Interviewer: The target is a DUF982 domain-containing protein from a Mesorhizobium species.

Target sequence: MSELILPTPMRIKPHGSDTIRDVATLRDASEILIDWRQAKRGPFYQAAREKVEAALETQRGAAEAQEAFAALCSHAGVLVR

Starting nanobody: QVQLQESGGGLVQAGGSLRLSCAASGRTSSIYLMGWFRQAPGTEREFVAAIFWSDLKTYYADSVKGRFTISIDKAKNTVYLQMNSLKPEDTAVYYCAAFKRSYGFGLERYWGQGTQVTVSS

Predicted complex (target, then binder):
């Protein structure tokens, strides 16, 4: 079971997109990180990637991974409220 | 709900050091990330350093790696930025930021008032 449910579901609207993506699992977050623009992969991206990957590997720490992912999305201006 | 108070800014010559402090007060129990940003006149506010509360993992902008160190005193809800080998290009207003878990979609961000750092050549 590689899929972990996030404590709080999220919605994001990627820049240049007319669609909102639902993020309910660590796999959903991982897929968004895979698609993250290379030129935008700064320290917030690094933190999110590391914590999401660690949580998927250990099957623990979904809350910490979500915190890092949410901080990234807020910093990038893509978090939908 | 969260108040951030920066201190420690000032005037220093290039090559010198400063230590900034930022104390968080109010409803602080769900803060999970604190950090520092800076803004020089005519530029965008830029990320400097951050520390996660739970695991103390740190992240830095490339321009400050090896010179700046972020640390935390959890008992005081205070984050510090030790700035060594300062350069004129480090001149900016430095802002403390706190990221707090919030009900629902999970993020509130708070800013301090800023503290001026001026590095003369």
């Amino acid at each position: 079971m590689s899929e972990l449910i996030l404590p709080t579901p999220m919605r994001i609207k990627p820049h240049g997109s007319d669609t909102i993506r639902d993020v309910a699992t660590l796999r959903d977050a991982s897929e968004i990180l895979i698609d993250w623009r290379q030129a935008k992969r700064g320290p917030f991206y690094q933190a999110a990637r590391e914590k999401v990957e660690a949580a998927l590997e250990t099957q623990r720490g979904a809350a910490e991974a979500q915190e890092a992912f949410a901080a990234l999305c807020s910093h990038a201006g893509v978090l939908v409220r | 709900q969260v108040q951030l108070q920066e201190s420690g800014g000032g005037l220093v010559q290039a090559g010198g050091s400063l230590r900034l402090s930022c104390a968080a007060s109010g409803r602080t129990s769900s803060i999970y990330l604190m950090g520092w940003f800076r803004q020089a006149p005519g530029t965008e506010r830029e990320f400097v350093a951050a520390i996660f509360w739970s695991d103390l993992k740190t992240y830095y902008a490339d321009s400050v790696k090896g010179r700046f160190t972020i640390s935390i005193d959890k008992a005081k809800n205070t984050v510090y930025l030790q700035m060594n080998s300062l350069k004129p290009e480090d001149t900016a207003v430095y802002y403390c930021a706190a990221f707090k878990r919030s009900y629902g979609f999970g993020l509130e961000r708070y800013w301090g008032q800023g503290t001026q750092v001026t590095v003369s050549s």

Designer: All structures and outcomes here come from prediction, not measurement.

Interviewer: Numbering each chain sequentially, what does D55S in the binder's CDR2 do?

Designer: Predicted affinity is about the same, so D55 stays. Serine gives up the salt bridge to target K51, but the binder shifts and its Y32 gains packing against target F44 and A71, which may compensate.

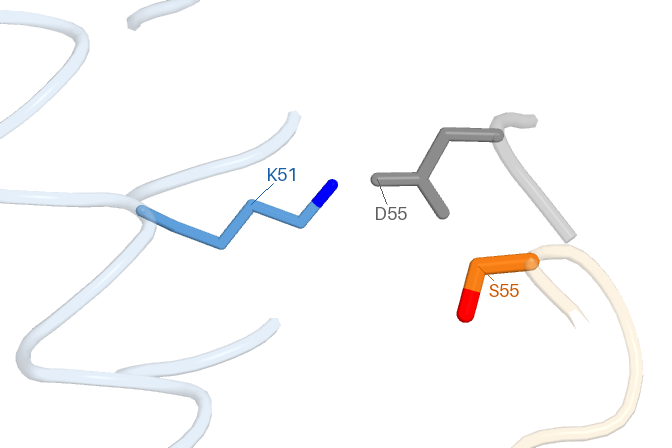
D55S near target K51, with the old side chain gray, the new one orange and target residues blue. Dashes in these pictures mark polar contacts in a single prediction; only those that persist from model to model count as bonds in the text.

Interviewer: And F99Y, in CDR3?

Designer: The predicted effect is neutral, and F99 stays. Either ring rests against target F44 and A71, so the hydroxyl seems to add little.

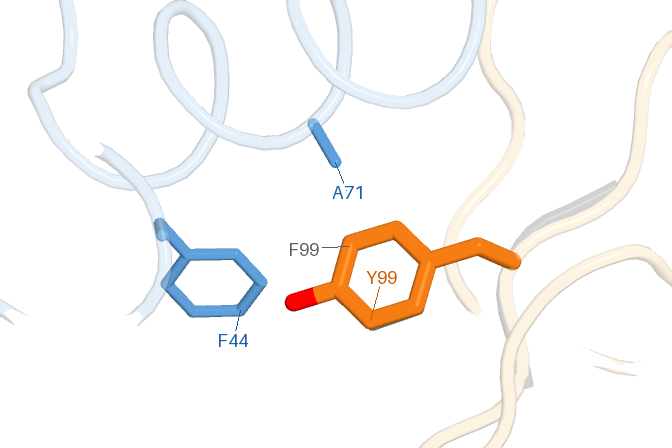
F99Y beside target F44 and A71.

Interviewer: What about G104D in the same loop?

Designer: The modelled interface improves, making this mutant the working design. Glycine grazed target T8, and aspartate only grazes L79 and R81, which hardly explains the gain. The effect may be indirect: binder L33, Y59 and F105 pick up target F44, P43 and T8 respectively, though some packing on target A68 and A71 goes.

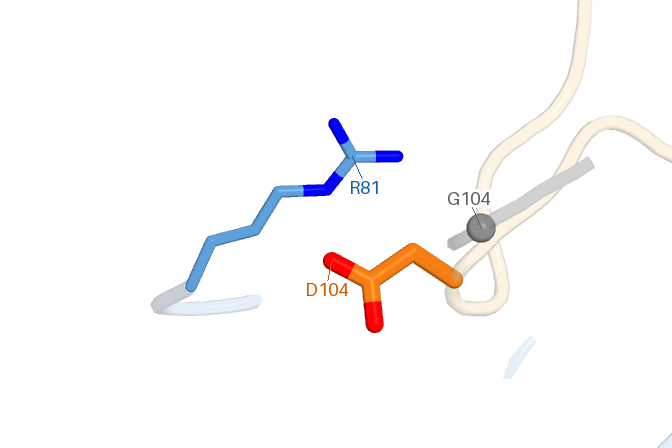
G104D near target R81.

Interviewer: How does A50V/K57L/D104Y fare?

Designer: Predicted affinity falls, and the mutant cannot be placed reliably. In CDR2, A50 lay against target P43 and K57 paired with target E50. Leucine cannot form that salt bridge, but added bulk at binder position 50 or 104 could also be responsible.

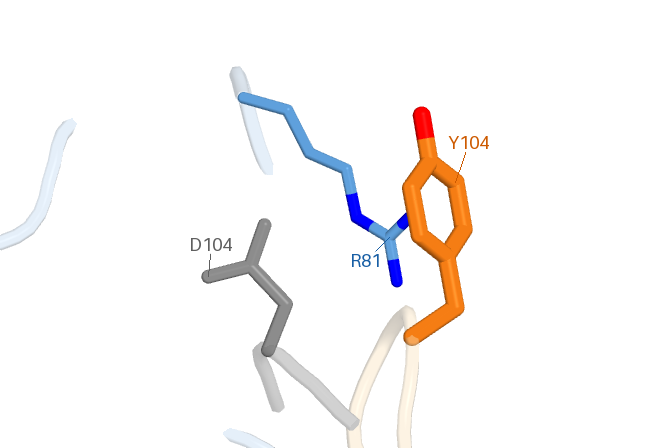
D104Y, overlaid on the earlier pose, near target R81.

Interviewer: What happens with R101F/L107N in CDR3?

Designer: The pair is predicted to impair binding. Binder position 101 trades its salt bridge and hydrogen bond with target E67 for packing on Q66 and A70. Binder N107 hydrogen-bonds to target S74 but lacks leucine's packing against F44, A71, S74 and H75. Either loss could matter.

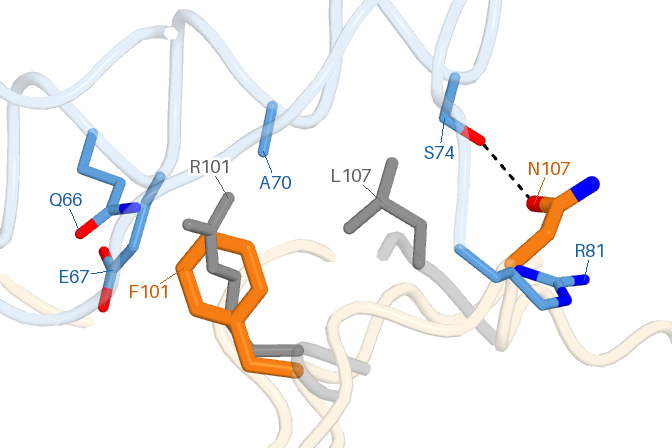
R101F/L107N among target Q66, E67, A70, S74 and R81.

Interviewer: And F105Q/G106L/R109Y, also in CDR3?

Designer: Predicted affinity is far lower, with no dependable binding arrangement. Binder F105 had covered target T8, Q66 and A70, while binder G106 and R109 made only glancing contact. Losing the ring is a plausible cause, though it isn't isolated.

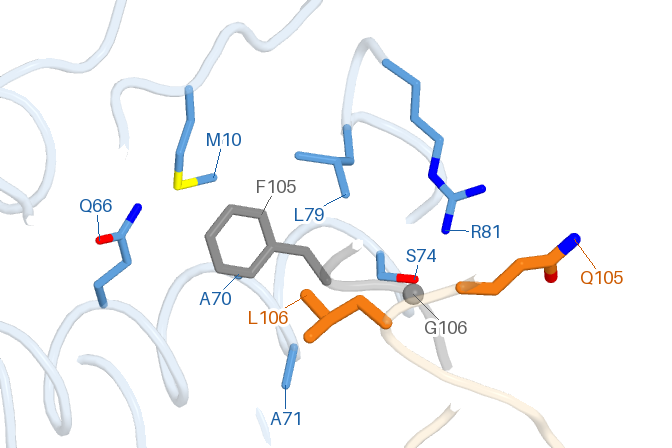
F105Q/G106L, overlaid on the earlier pose, near target residues including Q66, A70 and S74.

Interviewer: What does L33F/F99S/Y103N do?

Designer: The modelled interface deteriorates sharply, and its geometry becomes uncertain. Binder L33, in CDR1, and F99 both leaned on target F44, with F99 also reaching target H75, whereas binder Y103 had no steady partner. Disturbed packing around F44 may be the cause.

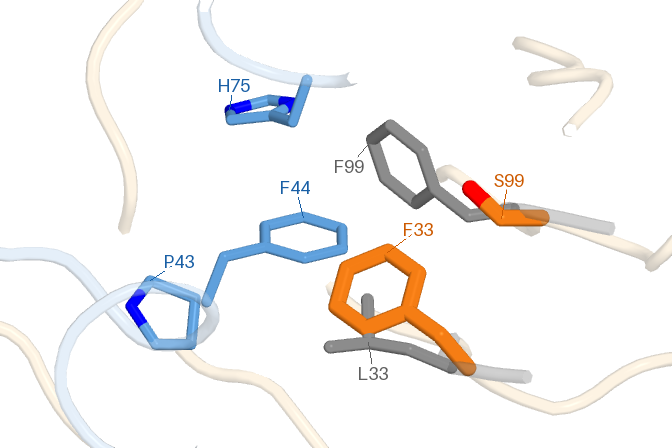
L33F/F99S, overlaid on the earlier pose, with target P43, F44 and H75.

Interviewer: And L33F alone?

Designer: The predicted effect is negative, though less so than for the triple, and placement is again unreliable. Leucine's spot against target F44 may be too tight for a ring.

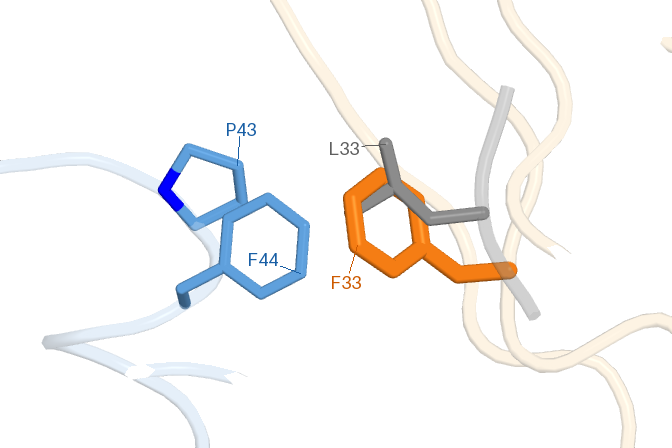
L33F beside target P43 and F44.

Interviewer: How about F52P/G106N/R109L?

Designer: Predicted affinity falls steeply, and no convincing complex emerges. Binder F52 sat against target P43 and A47, while the other two positions only brushed the target. Proline might distort CDR2, but its share cannot be separated out.

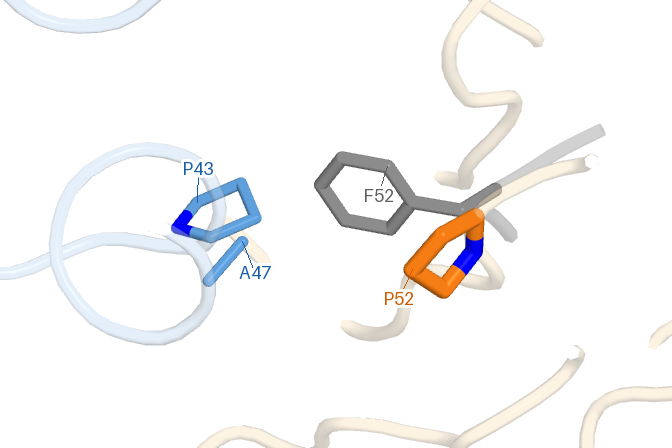
F52P near target P43 and A47.

Interviewer: What about Y32W in CDR1?

Designer: This single edit is predicted to impair binding severely. Tyrosine fitted against target F44 and A71, and with tryptophan the binder finds no clear position. The larger ring probably doesn't fit there.

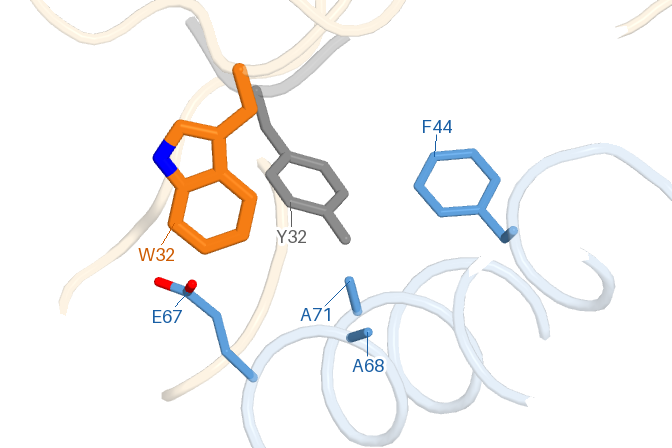
Y32W, overlaid on the earlier pose, with target F44, E67, A68 and A71.

Interviewer: What comes of F105Y/G106Y?

Designer: Predicted affinity rises, and both edits join the working design. Where glycine offered almost nothing, Y106 lies across target Q66, E67 and A70. Binder position 105 moves from target T8, Q66 and A70 to R81. Broader aromatic coverage may explain the pair's gain.

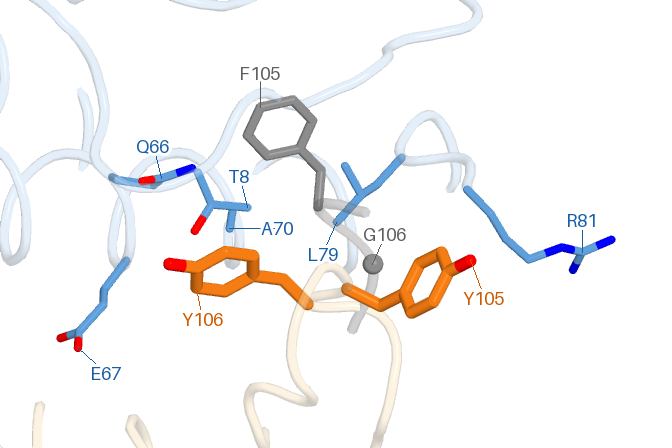
F105Y/G106Y among target T8, Q66, E67, A70, L79 and R81.

Interviewer: And F52L/K57R/Y106Q?

Designer: The modelled interface improves, so all three carry forward. Binder K57 was by now just skimming target K51, whereas R57 forms a salt bridge with target E50. L52 gives up packing on target A47 and A68, and Q106 exchanges the ring's contacts for a hydrogen bond to target S74. The binder also shifts, bringing its Y32 onto target F44 and A71, so no single edit earns the credit.

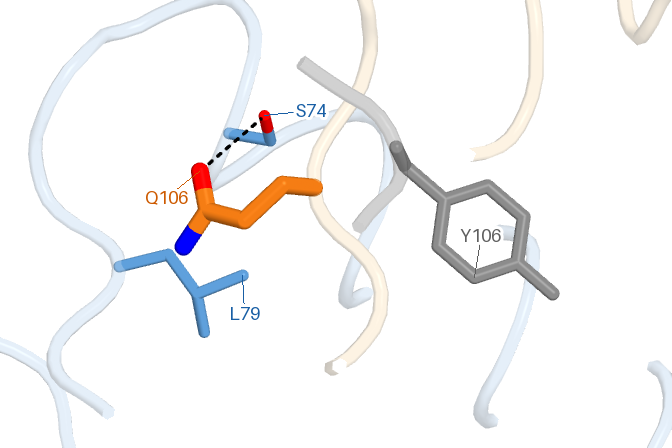
Y106Q near target S74 and L79.

Interviewer: How does Y32F/F99L compare?

Designer: Predicted affinity is much lower, without a trustworthy pose. Binder Y32 contacted target F44, E67 and A71, and binder F99 contacted target F44 and H75. Both replacements are hydrophobic, suggesting that the hydroxyl at 32, the ring at 99, or both matter.

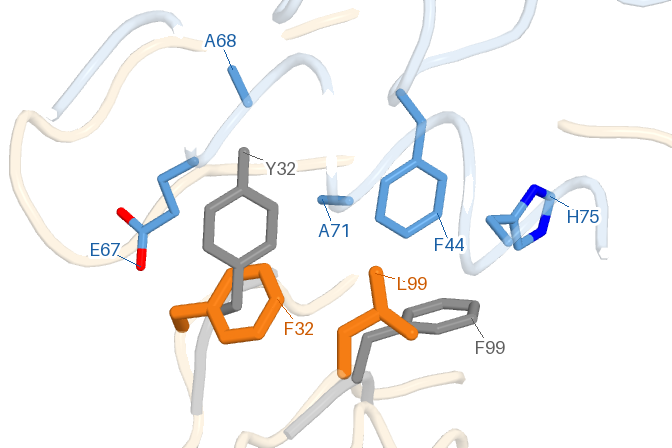
Y32F/F99L, overlaid on the earlier pose, with target F44, E67, A68, A71 and H75.

Interviewer: What about S102L/D104G in CDR3?

Designer: Predicted affinity holds level, and the working design is unchanged. Neither residue at 102 steadily touches the target, and glycine at 104 still grazes target L79 but no longer R81. The aspartate that helped earlier seems dispensable here, unless leucine offsets its loss.

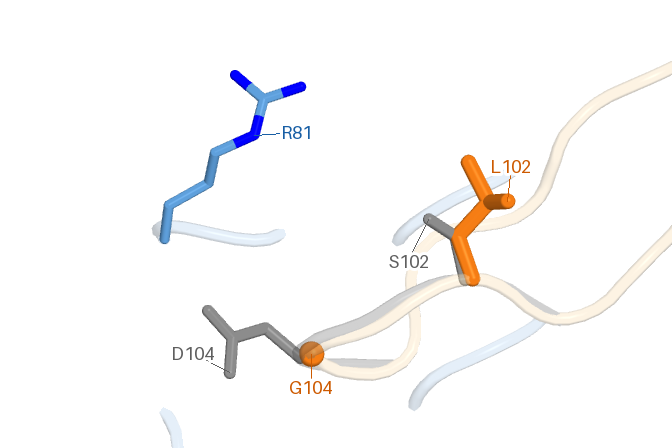
S102L/D104G near target R81.

Interviewer: And Y32P/D55P?

Designer: The predicted effect is strongly negative, leaving the binding mode unresolved. The edits remove the ring lying on target F44, E67 and A71 and the salt bridge to target K51. Prolines could also bend both loops out of shape.

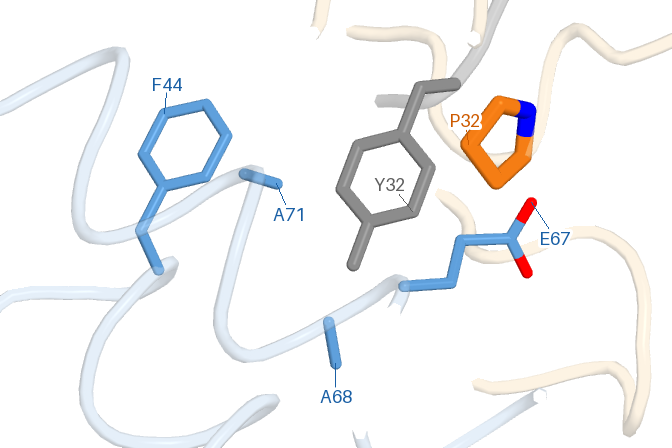
Y32P beside target F44, E67, A68 and A71.

Interviewer: What does S102L/Y103P/R109D do?

Designer: It is predicted to improve binding and becomes the working design. The contacts don't explain why: binder positions 102 and 103 have no steady partner before or after, and D109 loses arginine's faint touch on target H75. Even binder Q106's hydrogen bond to target S74 disappears. A change in CDR3 shape or charge is one possibility.

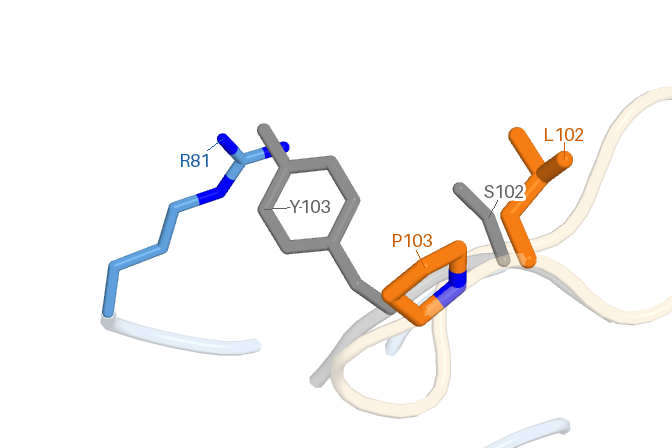
S102L/Y103P with target R81.

Interviewer: How about Y32G/Y59S/L107M?

Designer: The modelled interface deteriorates greatly, with no credible placement. Binder Y32 and L107 both met target F44 and A71, while Y59 in CDR2 lay along target Q46, A47 and E50, hydrogen-bonding to E50. Removing both rings probably strips away too much packing, and methionine's part is unknown.

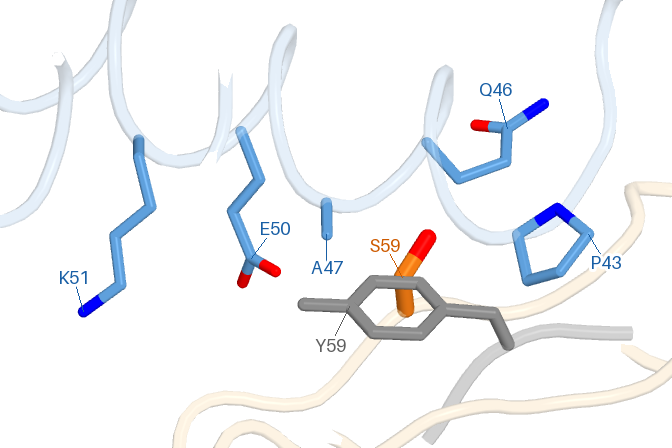
Y59S near target P43, Q46, A47, E50 and K51.

Interviewer: And L52I/Y59N/F99K?

Designer: Predicted affinity falls a long way, and the complex is poorly defined. Binder L52 scarcely reached target K51, so the likelier causes are losing Y59's hold on target Q46, A47 and E50, or putting a charge against target F44.

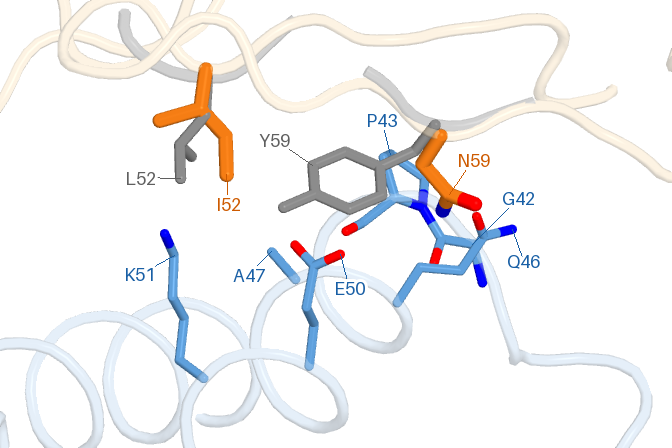
L52I/Y59N, overlaid on the earlier pose, near target residues including Q46, A47, E50 and K51.

Interviewer: Which design is best overall?

Designer: The one carrying F52L/K57R/S102L/Y103P/G104D/F105Y/G106Q/R109D. Its predicted affinity is far higher than the starting nanobody's, and its interface is modelled with confidence.

Final sequence: QVQLQESGGGLVQAGGSLRLSCAASGRTSSIYLMGWFRQAPGTEREFVAAILWSDLRTYYADSVKGRFTISIDKAKNTVYLQMNSLKPEDTAVYYCAAFKRLPDYQLEDYWGQGTQVTVSS

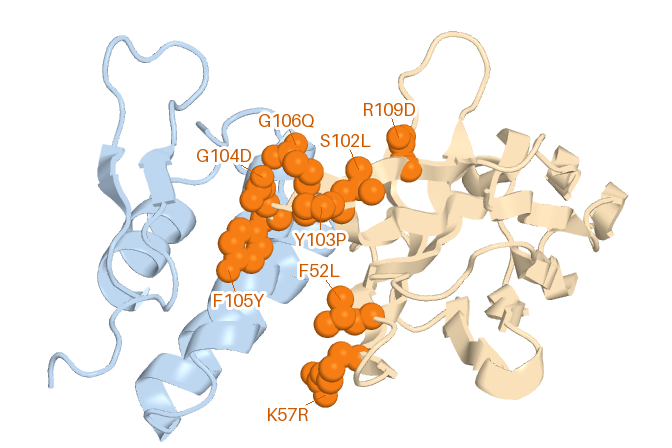
The final complex, with the target pale blue, the binder pale orange and side chains that differ from the start as orange spheres.

Interviewer: What does this target want from a binder?

Designer: The predictions favor closely fitted aromatic and aliphatic side chains around target F44, A71 and H75. On the binder, that means tyrosine at 32, leucines at 33 and 107, and phenylalanine or tyrosine at 99, with F47 and A50 covering neighboring target P43.

Around that core they favor complementary polar groups: binder R57 and Y59 facing target E50, and binder R101 facing target E67. Binder D55 pairs with target K51, though serine is tolerated in the starting design. A CDR3 ring, finally Y105, covers target Q66, E67 and A70, and nearby binder positions 102 to 104, 106 and 109 accept several changes.

The clearest things to avoid are larger rings at binder positions 32 and 33, each predicted to impair binding alone. Non-aromatic residues at 59 or 99 and prolines at 32, 52 or 55 also look unfavorable, but that evidence comes only from combined edits.